A histidine on one helix of the flagellar protein FliT lies where both chains of an antibody Fv meet their target, in a mostly helical site of aromatic, aliphatic and charged side chains. Every structure and binding effect described here is computed, not measured.

The FliT sequence: MNVDHHLARELAHIRVMIAQLEHLVREDDARWTSLVTTPDYWRARINEILATGLPPALEPPIRALLARLDTIRASRS

The starting Fv: VH: EVKLEESGGGLVQPGGSMKLSCVASGFTFSTYNMNWVRQSPEKGLEWVAEIQFGALNYGTHYAESVKGRFTISRDDSKSSVYLQMNNLRPEDTGIYYCTRDYEFALRYWGQGTLVTVSA VL: DIVLTQSPASLAVSLGQRATISCRASESVTKSGLSLYNWFQQKPGQPPKLLIYSASYLASGVPARFSGSGSGTDFSLNIHPMEEDDIAMYFCQQNFVYPLTFGGGTKLEIK

The predicted pose of the binder on its target:
Amino acid sequence: MNVDHHLARELAHIRVMIAQLEHLVREDDARWTSLVTTPDYWRARINEILATGLPPALEPPIRALLARLDTIRASRS
Amino acid sequence: EVKLEESGGGLVQPGGSMKLSCVASGFTFSTYNMNWVRQSPEKGLEWVAEIQFGALNYGTHYAESVKGRFTISRDDSKSSVYLQMNNLRPEDTGIYYCTRDYEFALRYWGQGTLVTVSA
Amino acid sequence: DIVLTQSPASLAVSLGQRATISCRASESVTKSGLSLYNWFQQKPGQPPKLLIYSASYLASGVPARFSGSGSGTDFSLNIHPMEEDDIAMYFCQQNFVYPLTFGGGTKLEIK
Repeated sequence: MNVDHHLARELAHIRVMIAQLEHLVREDDARWTSLVTTPDYWRARINEILATGLPPALEPPIRALLARLDTIRASRS
Repeated sequence: EVKLEESGGGLVQPGGSMKLSCVASGFTFSTYNMNWVRQSPEKGLEWVAEIQFGALNYGTHYAESVKGRFTISRDDSKSSVYLQMNNLRPEDTGIYYCTRDYEFALRYWGQGTLVTVSA
Repeated sequence: DIVLTQSPASLAVSLGQRATISCRASESVTKSGLSLYNWFQQKPGQPPKLLIYSASYLASGVPARFSGSGSGTDFSLNIHPMEEDDIAMYFCQQNFVYPLTFGGGTKLEIK
């Protein structure tokens, strides 16, 4: 399989999750997993992707996702 | 290639203790949450415990049926996750799998180690 | 705990036809359009193998004849066309809330 196709699907999924985290208001349900509540989980996933040596065209969109996660983290402090 | 290899299972009497180990390779272990999941004919697949990685302060979560008896831990320098099981009961019998998530799913599973709790 | 109820418990499907397996959650596993809901295949003597994650995303290396759909509390796995290699147990699973929970399984056979 072409690595770009798998990577593109993975990035699309992560982008949807970051959008969900951006809409997340402080929630009262303590049962939610870290996948739902924690921008640091998704930061770690994105940093692993960056470490693989991506095509240069993909780096700016990926770094924009990191910036969105930083904004989410800052808004919750 | 991601690989997870469980060990430490066997036969134990009720009230006994056992420690399971899982050695990981093929990924950066220290940036992933790790889980134990068990399987038996009576209860099917049952999530047991999670340990989170350092950026999430190594948080732990347990199934209610094992709280106070089981302790999940990790050693990032050995790429290993552990399950200390105390005060074992017959209903703890099953195949214990070590798993790693990928995005939102328990993507990678070991082959499992059998734990039999019987008099 | 979110209880996942699979139906049917057993299903026989002719080669080349469509198999549909359903799972119902006792609480919604969807937040803002993202469903934290997964499907696994298990063959005898093997660990579960991920097929579908987040309701509809096909896992790497899984054939396109597998697809997932649904949201909220009602989800389905579809296999079309049915092949001999698809004889297995199938489990739904949610990772939206602790504890993580699995469905009871569906045995899929060739008719």

Numbering is sequential along each chain, not by an antibody scheme, which makes that histidine His13. Antibody residues are marked VH or VL, and unmarked residues belong to FliT. Each round is built on, and compared with, the best design so far.

What do VL Y37L/Y57F do to the starting design in round 1?

Result: The predicted effect is negative, and both are dropped. VL Tyr57 in CDR-L2 originally rests against His13, while VL Tyr37 has no consistent contact. The variant cannot be placed reliably on FliT, so the cause stays open.

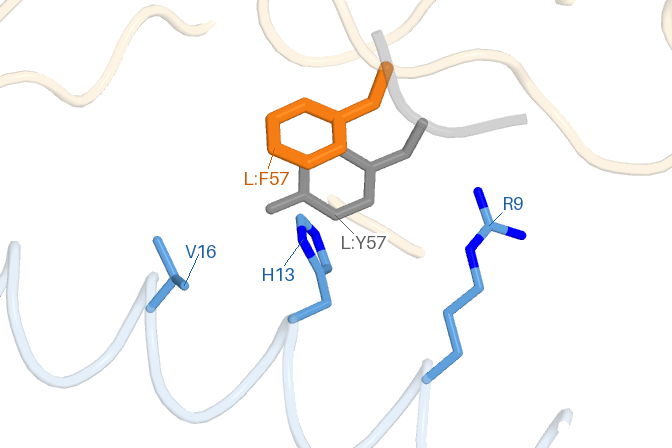
VL Y57F near Arg9, His13 and Val16, with the old side chain gray, the new one orange and target residues blue. Here and below, any dashes link polar atoms that lie close in one sampled model; only those that persist from model to model count as bonds in the text.

How do VH E103Q and VL S32R/Y98K fare in round 2?

Result: They are predicted to boost binding, and all are carried forward. In CDR-H3, VH Glu103 sits close to the like-charged Glu10. Glutamine removes that charge, keeps the hydrogen bonds to His13 and Tyr41, and adds packing against Ile14. In CDR-L1, VL Ser32 only grazes Gln20, whereas arginine hydrogen-bonds to it, lies against His23 and forms a salt bridge with Asp28. Both changes plausibly outweigh the loss of the CDR-L3 contacts from VL Tyr98 to FliT's Arg31, Trp32 and Thr33, though neither is tested alone.

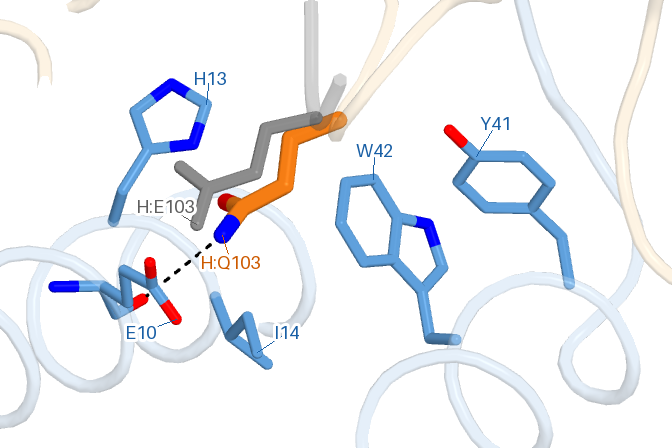
VH E103Q among Glu10, His13, Ile14, Tyr41 and Trp42.

What follows from VL L36V/V97W in round 3?

Result: Predicted affinity is lower. The shorter VL Val36 no longer reaches Trp32, and VL Trp97, despite its bulk, scarcely meets FliT's Arg31, where valine packs. That arginine also loses its salt bridge to VL Glu27.

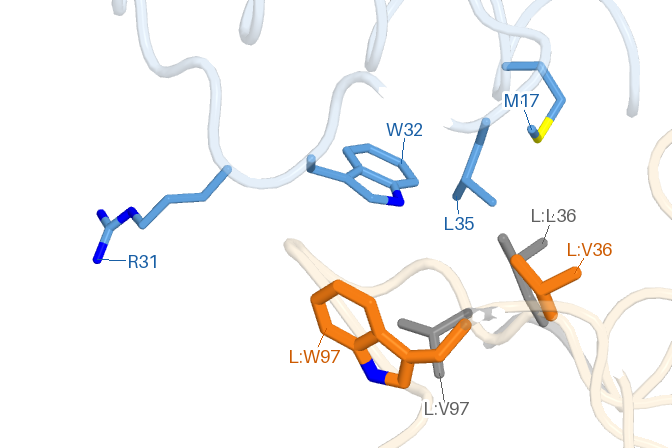
VL L36V/V97W with FliT's Met17, Arg31, Trp32 and Leu35.

Round 4 combines VH Y102K with VL R32T. What happens?

Result: The pair is predicted to destabilize the complex greatly. VH Lys102 forms a salt bridge with Glu10 but gives up tyrosine's packing against Glu10 and Arg45. VL Thr32 still bonds to Gln20, yet falls short of His23 and Asp28. The new charge pair apparently cannot repay these losses.

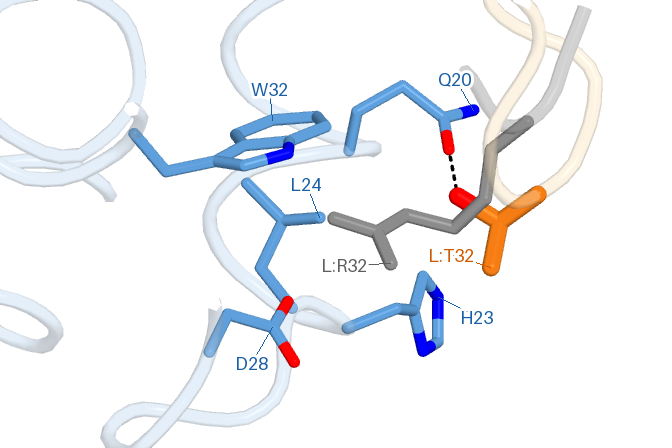
VL R32T beside Gln20, His23, Leu24, Asp28 and Trp32.

What about VL R32K/V97Y in round 5?

Result: This variant is expected to be a weaker binder. VL Lys32 keeps the positive charge but loses the Asp28 salt bridge and the side-chain hydrogen bond to Gln20. VL Tyr97 meets FliT's Arg31 as valine does, so the missing guanidinium group at VL 32 is the likelier cause.

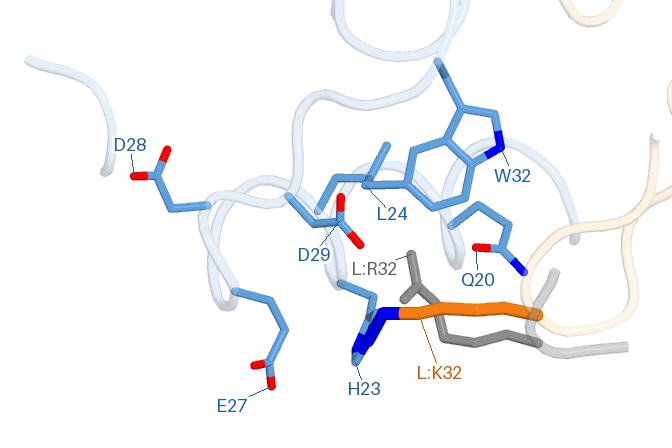
VL R32K with Gln20, His23, Asp28 and neighboring target residues.

How does the design respond to VH Y32H/N33T and VL E27K in round 6?

Result: The substitutions are predicted to diminish binding. In CDR-H1, VH His32 hydrogen-bonds to Arg45 and Glu48 but lacks tyrosine's packing against them, while VH 33 has little contact either way. The charge reversal at VL 27 removes the salt bridge to FliT's Arg31. Either loss could matter.

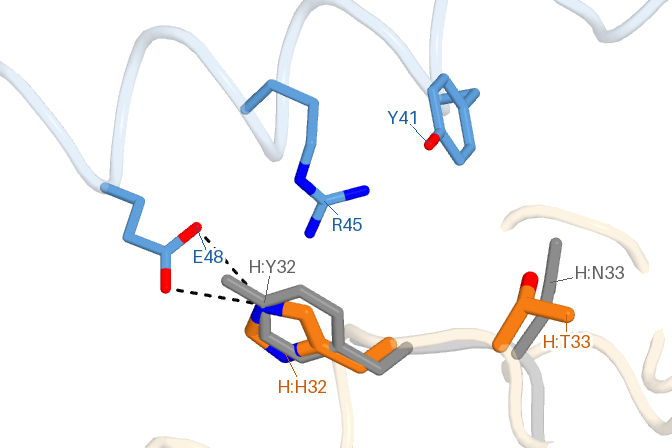
VH Y32H/N33T near Tyr41, Arg45 and Glu48.

Where does round 7, with VH Q103Y and VL K31F/S60L, lead?

Result: It leads to lower predicted affinity. VH Tyr103 retains packing but loses the hydrogen bond to His13. VL Phe31 trades lysine's bonds to Gln20 and Asp28 for contact with FliT's Leu24 and Arg31, and VL 60 still touches His6. Aromatic bulk seems a poor replacement for these polar links.

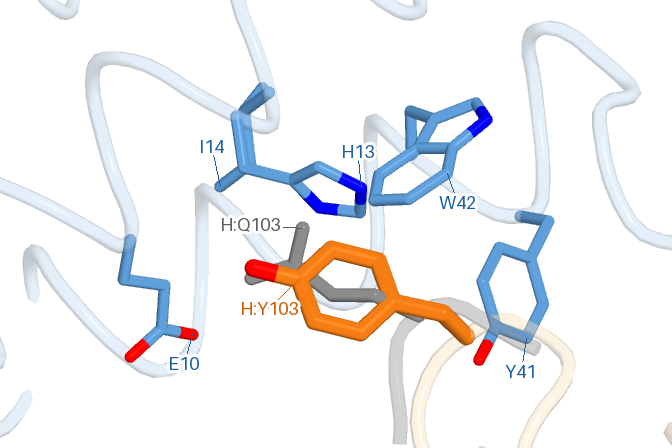
VH Q103Y among Glu10, His13, Ile14, Tyr41 and Trp42.

What is the effect of VL Y57D/N95D in round 8?

Result: The predicted effect is negative. The ring of VL Tyr57 covers Ala12 and His13, and the small, charged aspartate holds neither. VL 95 only brushes Leu35 before and after, so suspicion falls on the lost ring.

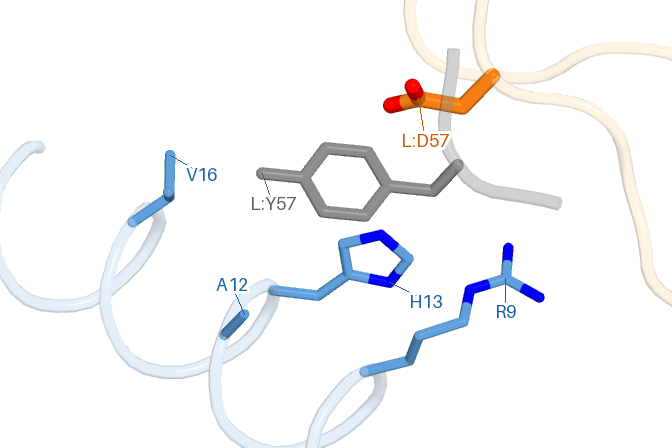
VL Y57D beside Arg9, Ala12, His13 and Val16.

And VL Y53N/S60T/N95S in round 9?

Result: Together they are predicted to destabilize the complex. Framework residue VL Tyr53 leans on His13, and asparagine offers a hydrogen bond instead. VL Thr60 nearly loses touch with His6, VL 95 stays marginal, and VH Phe104 lets go of Tyr41. The new bond may be worth less than the lost packing.

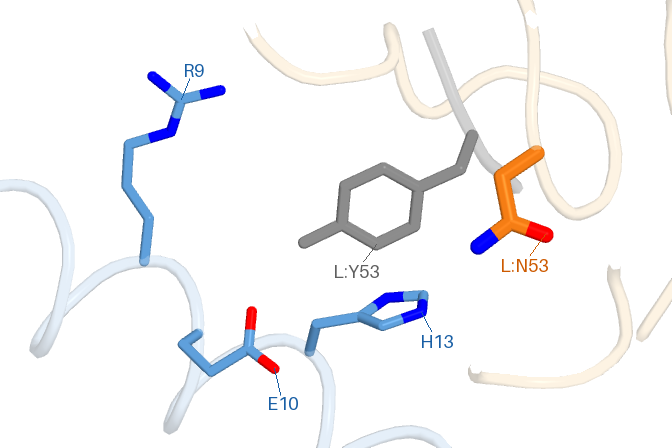
VL Y53N with Arg9, Glu10 and His13.

What does VL Y57D do alone, in round 10?

Result: Predicted affinity is far lower, and no dependable bound arrangement emerges. This isolates the substitution and suggests that the ring's contact with Ala12 and His13 matters. The contacts do not explain why the penalty is milder alongside VL N95D.

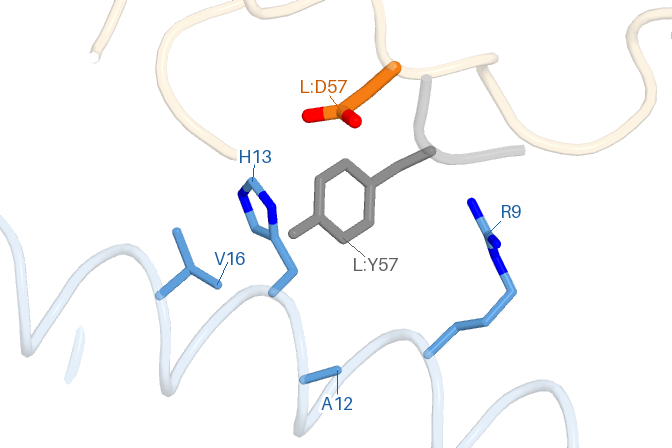
VL Y57D near Arg9, Ala12, His13 and Val16.

Round 11 brings VH F53G/F104W and VL L36V. How do they fare?

Result: The variant is expected to be a much weaker binder, and its position on FliT is uncertain. Glycine removes the CDR-H2 ring that meets Tyr41 and Ala44. Tryptophan may crowd the space VH Phe104 fills among Met17, Tyr41 and Trp32's fellow aromatic, Trp42, while VL 36 is again shortened. Blame cannot be divided among them.

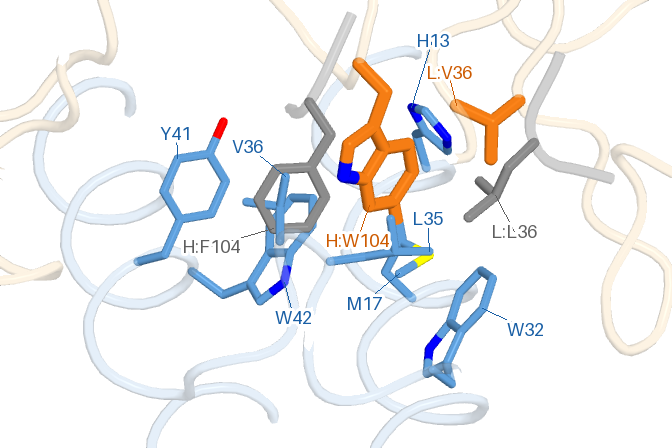
VH F104W and VL L36V amid target residues including Met17, Trp32, Tyr41 and Trp42.

What comes of VL R32K/S54L in round 12?

Result: The pair is predicted to diminish binding sharply. VL Lys32 pairs with FliT's Glu27 but leaves Gln20 and Asp28. In CDR-L2, VL Leu54 cannot make serine's hydrogen bond to His13, although VL Tyr53 gains one. CDR-H3 also loses contacts with Tyr41 and Trp42. The steeper fall than in round 5 hints that VL 54 needs to stay small and polar.

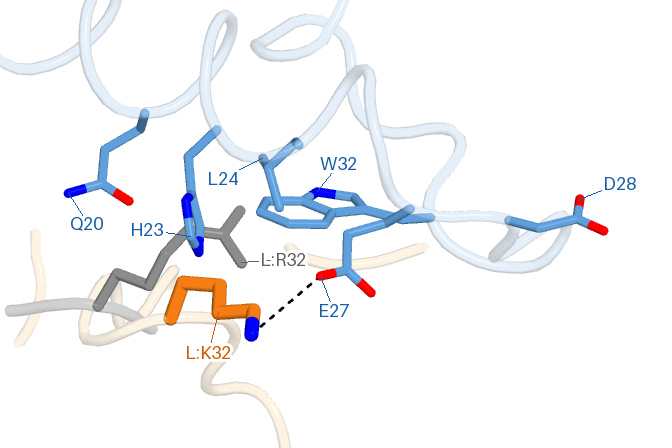
VL R32K near FliT's Gln20, His23, Leu24, Glu27, Asp28 and Trp32.

How do VH T31F/Y32K and VL S54Q play out in round 13?

Result: The predicted effect is strongly negative, with no trustworthy model of the complex. Beforehand, the VH Thr31 backbone bonds to Arg45, VH Tyr32 lies against Arg45 and Glu48, and VL Ser54 bonds to His13. Lysine may be repelled by Arg45, and glutamine may be too long for serine's place.

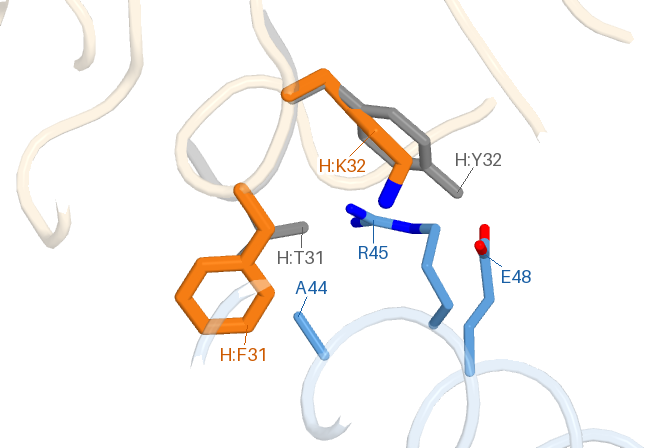
VH T31F/Y32K laid onto the earlier design's pose, with Ala44, Arg45 and Glu48.

What happens with VH Q103E and VL R32S/L34F in round 14?

Result: Predicted affinity is much lower, and the binding geometry is unresolved. The reversions presumably restore the repulsion from Glu10 and forfeit the reach to His23 and Asp28. Phenylalanine may also be too large where VL Leu34 meets Val16, Met17 and Gln20.

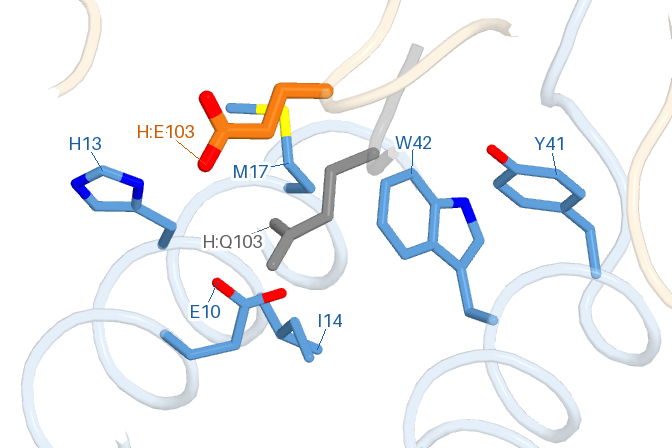
VH Q103E with Glu10, His13, Ile14, Met17, Tyr41 and Trp42.

What does VL K31R do on its own in round 15?

Result: It is predicted to stabilize the complex and joins the best design so far. Like lysine, VL Arg31 bonds to Gln20 through its backbone, pairs with Asp28 and rests on Trp32. It adds hydrogen bonds to the Gln20 side chain and to the backbone of Gln20 and His23. The broad guanidinium group probably helps by serving several acceptors at once.

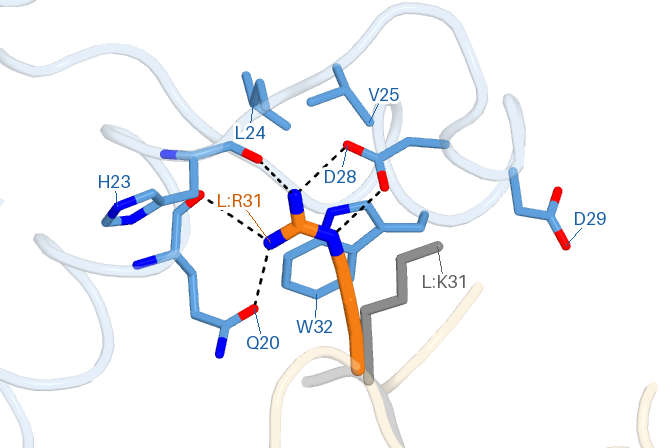
VL K31R among Gln20, His23, Asp28, Trp32 and their neighbors.

How about VH F104L and VL L34V in round 16?

Result: This design is expected to be a stronger binder, and both substitutions are kept. VH Leu104 holds on to Tyr41 and Trp42, giving up Met17, Leu35 and Thr37 for Val36. VL Val34 keeps Gln20 and shifts from Met17 to Val16. Smaller hydrophobic side chains may fit more comfortably, but the contacts do not clearly explain the gain.

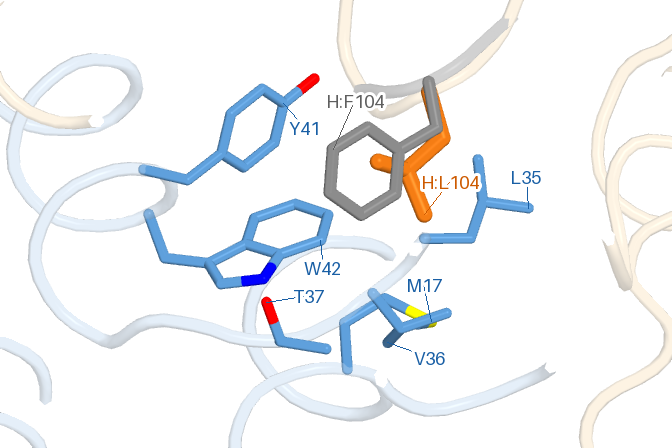
VH F104L beside Met17, Leu35, Val36, Thr37, Tyr41 and Trp42.

What do VH D101L and VL Y57L do in round 17?

Result: They are predicted to diminish binding severely, leaving no reliable structure. Leucine cannot supply the hydrogen bond from VH Asp101 to Tyr41, and it lacks the flat ring that VL Tyr57 lays across Arg9, Ala12 and His13. Either could be responsible.

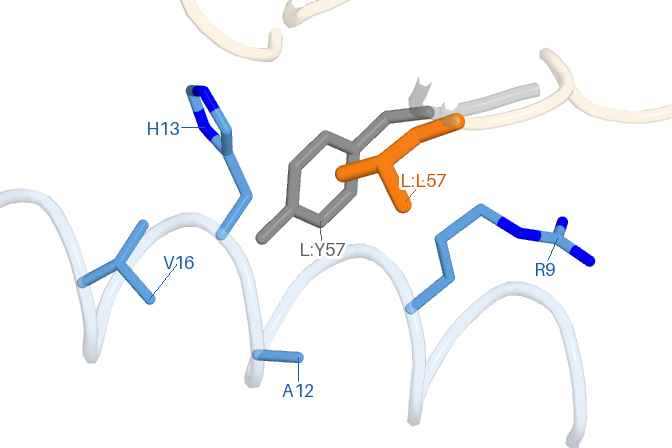
VL Y57L laid onto the earlier design's pose, with Arg9, Ala12, His13 and Val16.

Which design is best overall?

The round 16 design, carrying VH E103Q/F104L and VL K31R/S32R/L34V/Y98K, is expected to be a far stronger binder than the start, with moderate confidence in its modelled interface.

Its sequence: VH: EVKLEESGGGLVQPGGSMKLSCVASGFTFSTYNMNWVRQSPEKGLEWVAEIQFGALNYGTHYAESVKGRFTISRDDSKSSVYLQMNNLRPEDTGIYYCTRDYQLALRYWGQGTLVTVSA VL: DIVLTQSPASLAVSLGQRATISCRASESVTRRGVSLYNWFQQKPGQPPKLLIYSASYLASGVPARFSGSGSGTDFSLNIHPMEEDDIAMYFCQQNFVKPLTFGGGTKLEIK

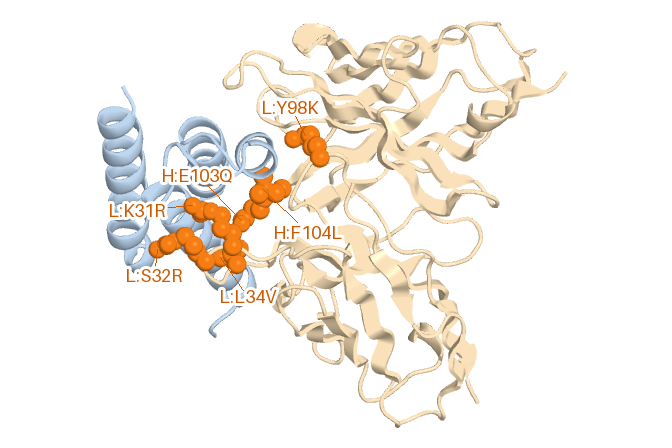
The final complex, with FliT pale blue, the Fv pale orange and side chains that differ from the start as orange spheres.

What does FliT want from a binder?

Around His13, the predictions favor tyrosines at VL 53 and VL 57, a small hydrogen-bonding serine at VL 54, and neutral glutamine at VH 103, next to Glu10. At Tyr41 and Trp42 they favor leucine at VH 104, with VH Asp101 and VH Phe53 also holding Tyr41. VH Tyr32 and VH Tyr102 supply both packing and hydrogen bonds among Glu10, Arg45 and Glu48. In CDR-L1, the preference is for arginines at VL 31 and VL 32 facing Gln20, His23 and Asp28, a compact valine at VL 34, and glutamate at VL 27 opposite FliT's Arg31.

The predictions argue against acidic side chains at VL 57 or VH 103, larger rings at VH 104 or VL 34, and trading polar links for hydrophobic bulk. Only VL K31R and VL Y57D are tested alone, so the other preferences are inferred from combined substitutions and modelled contacts.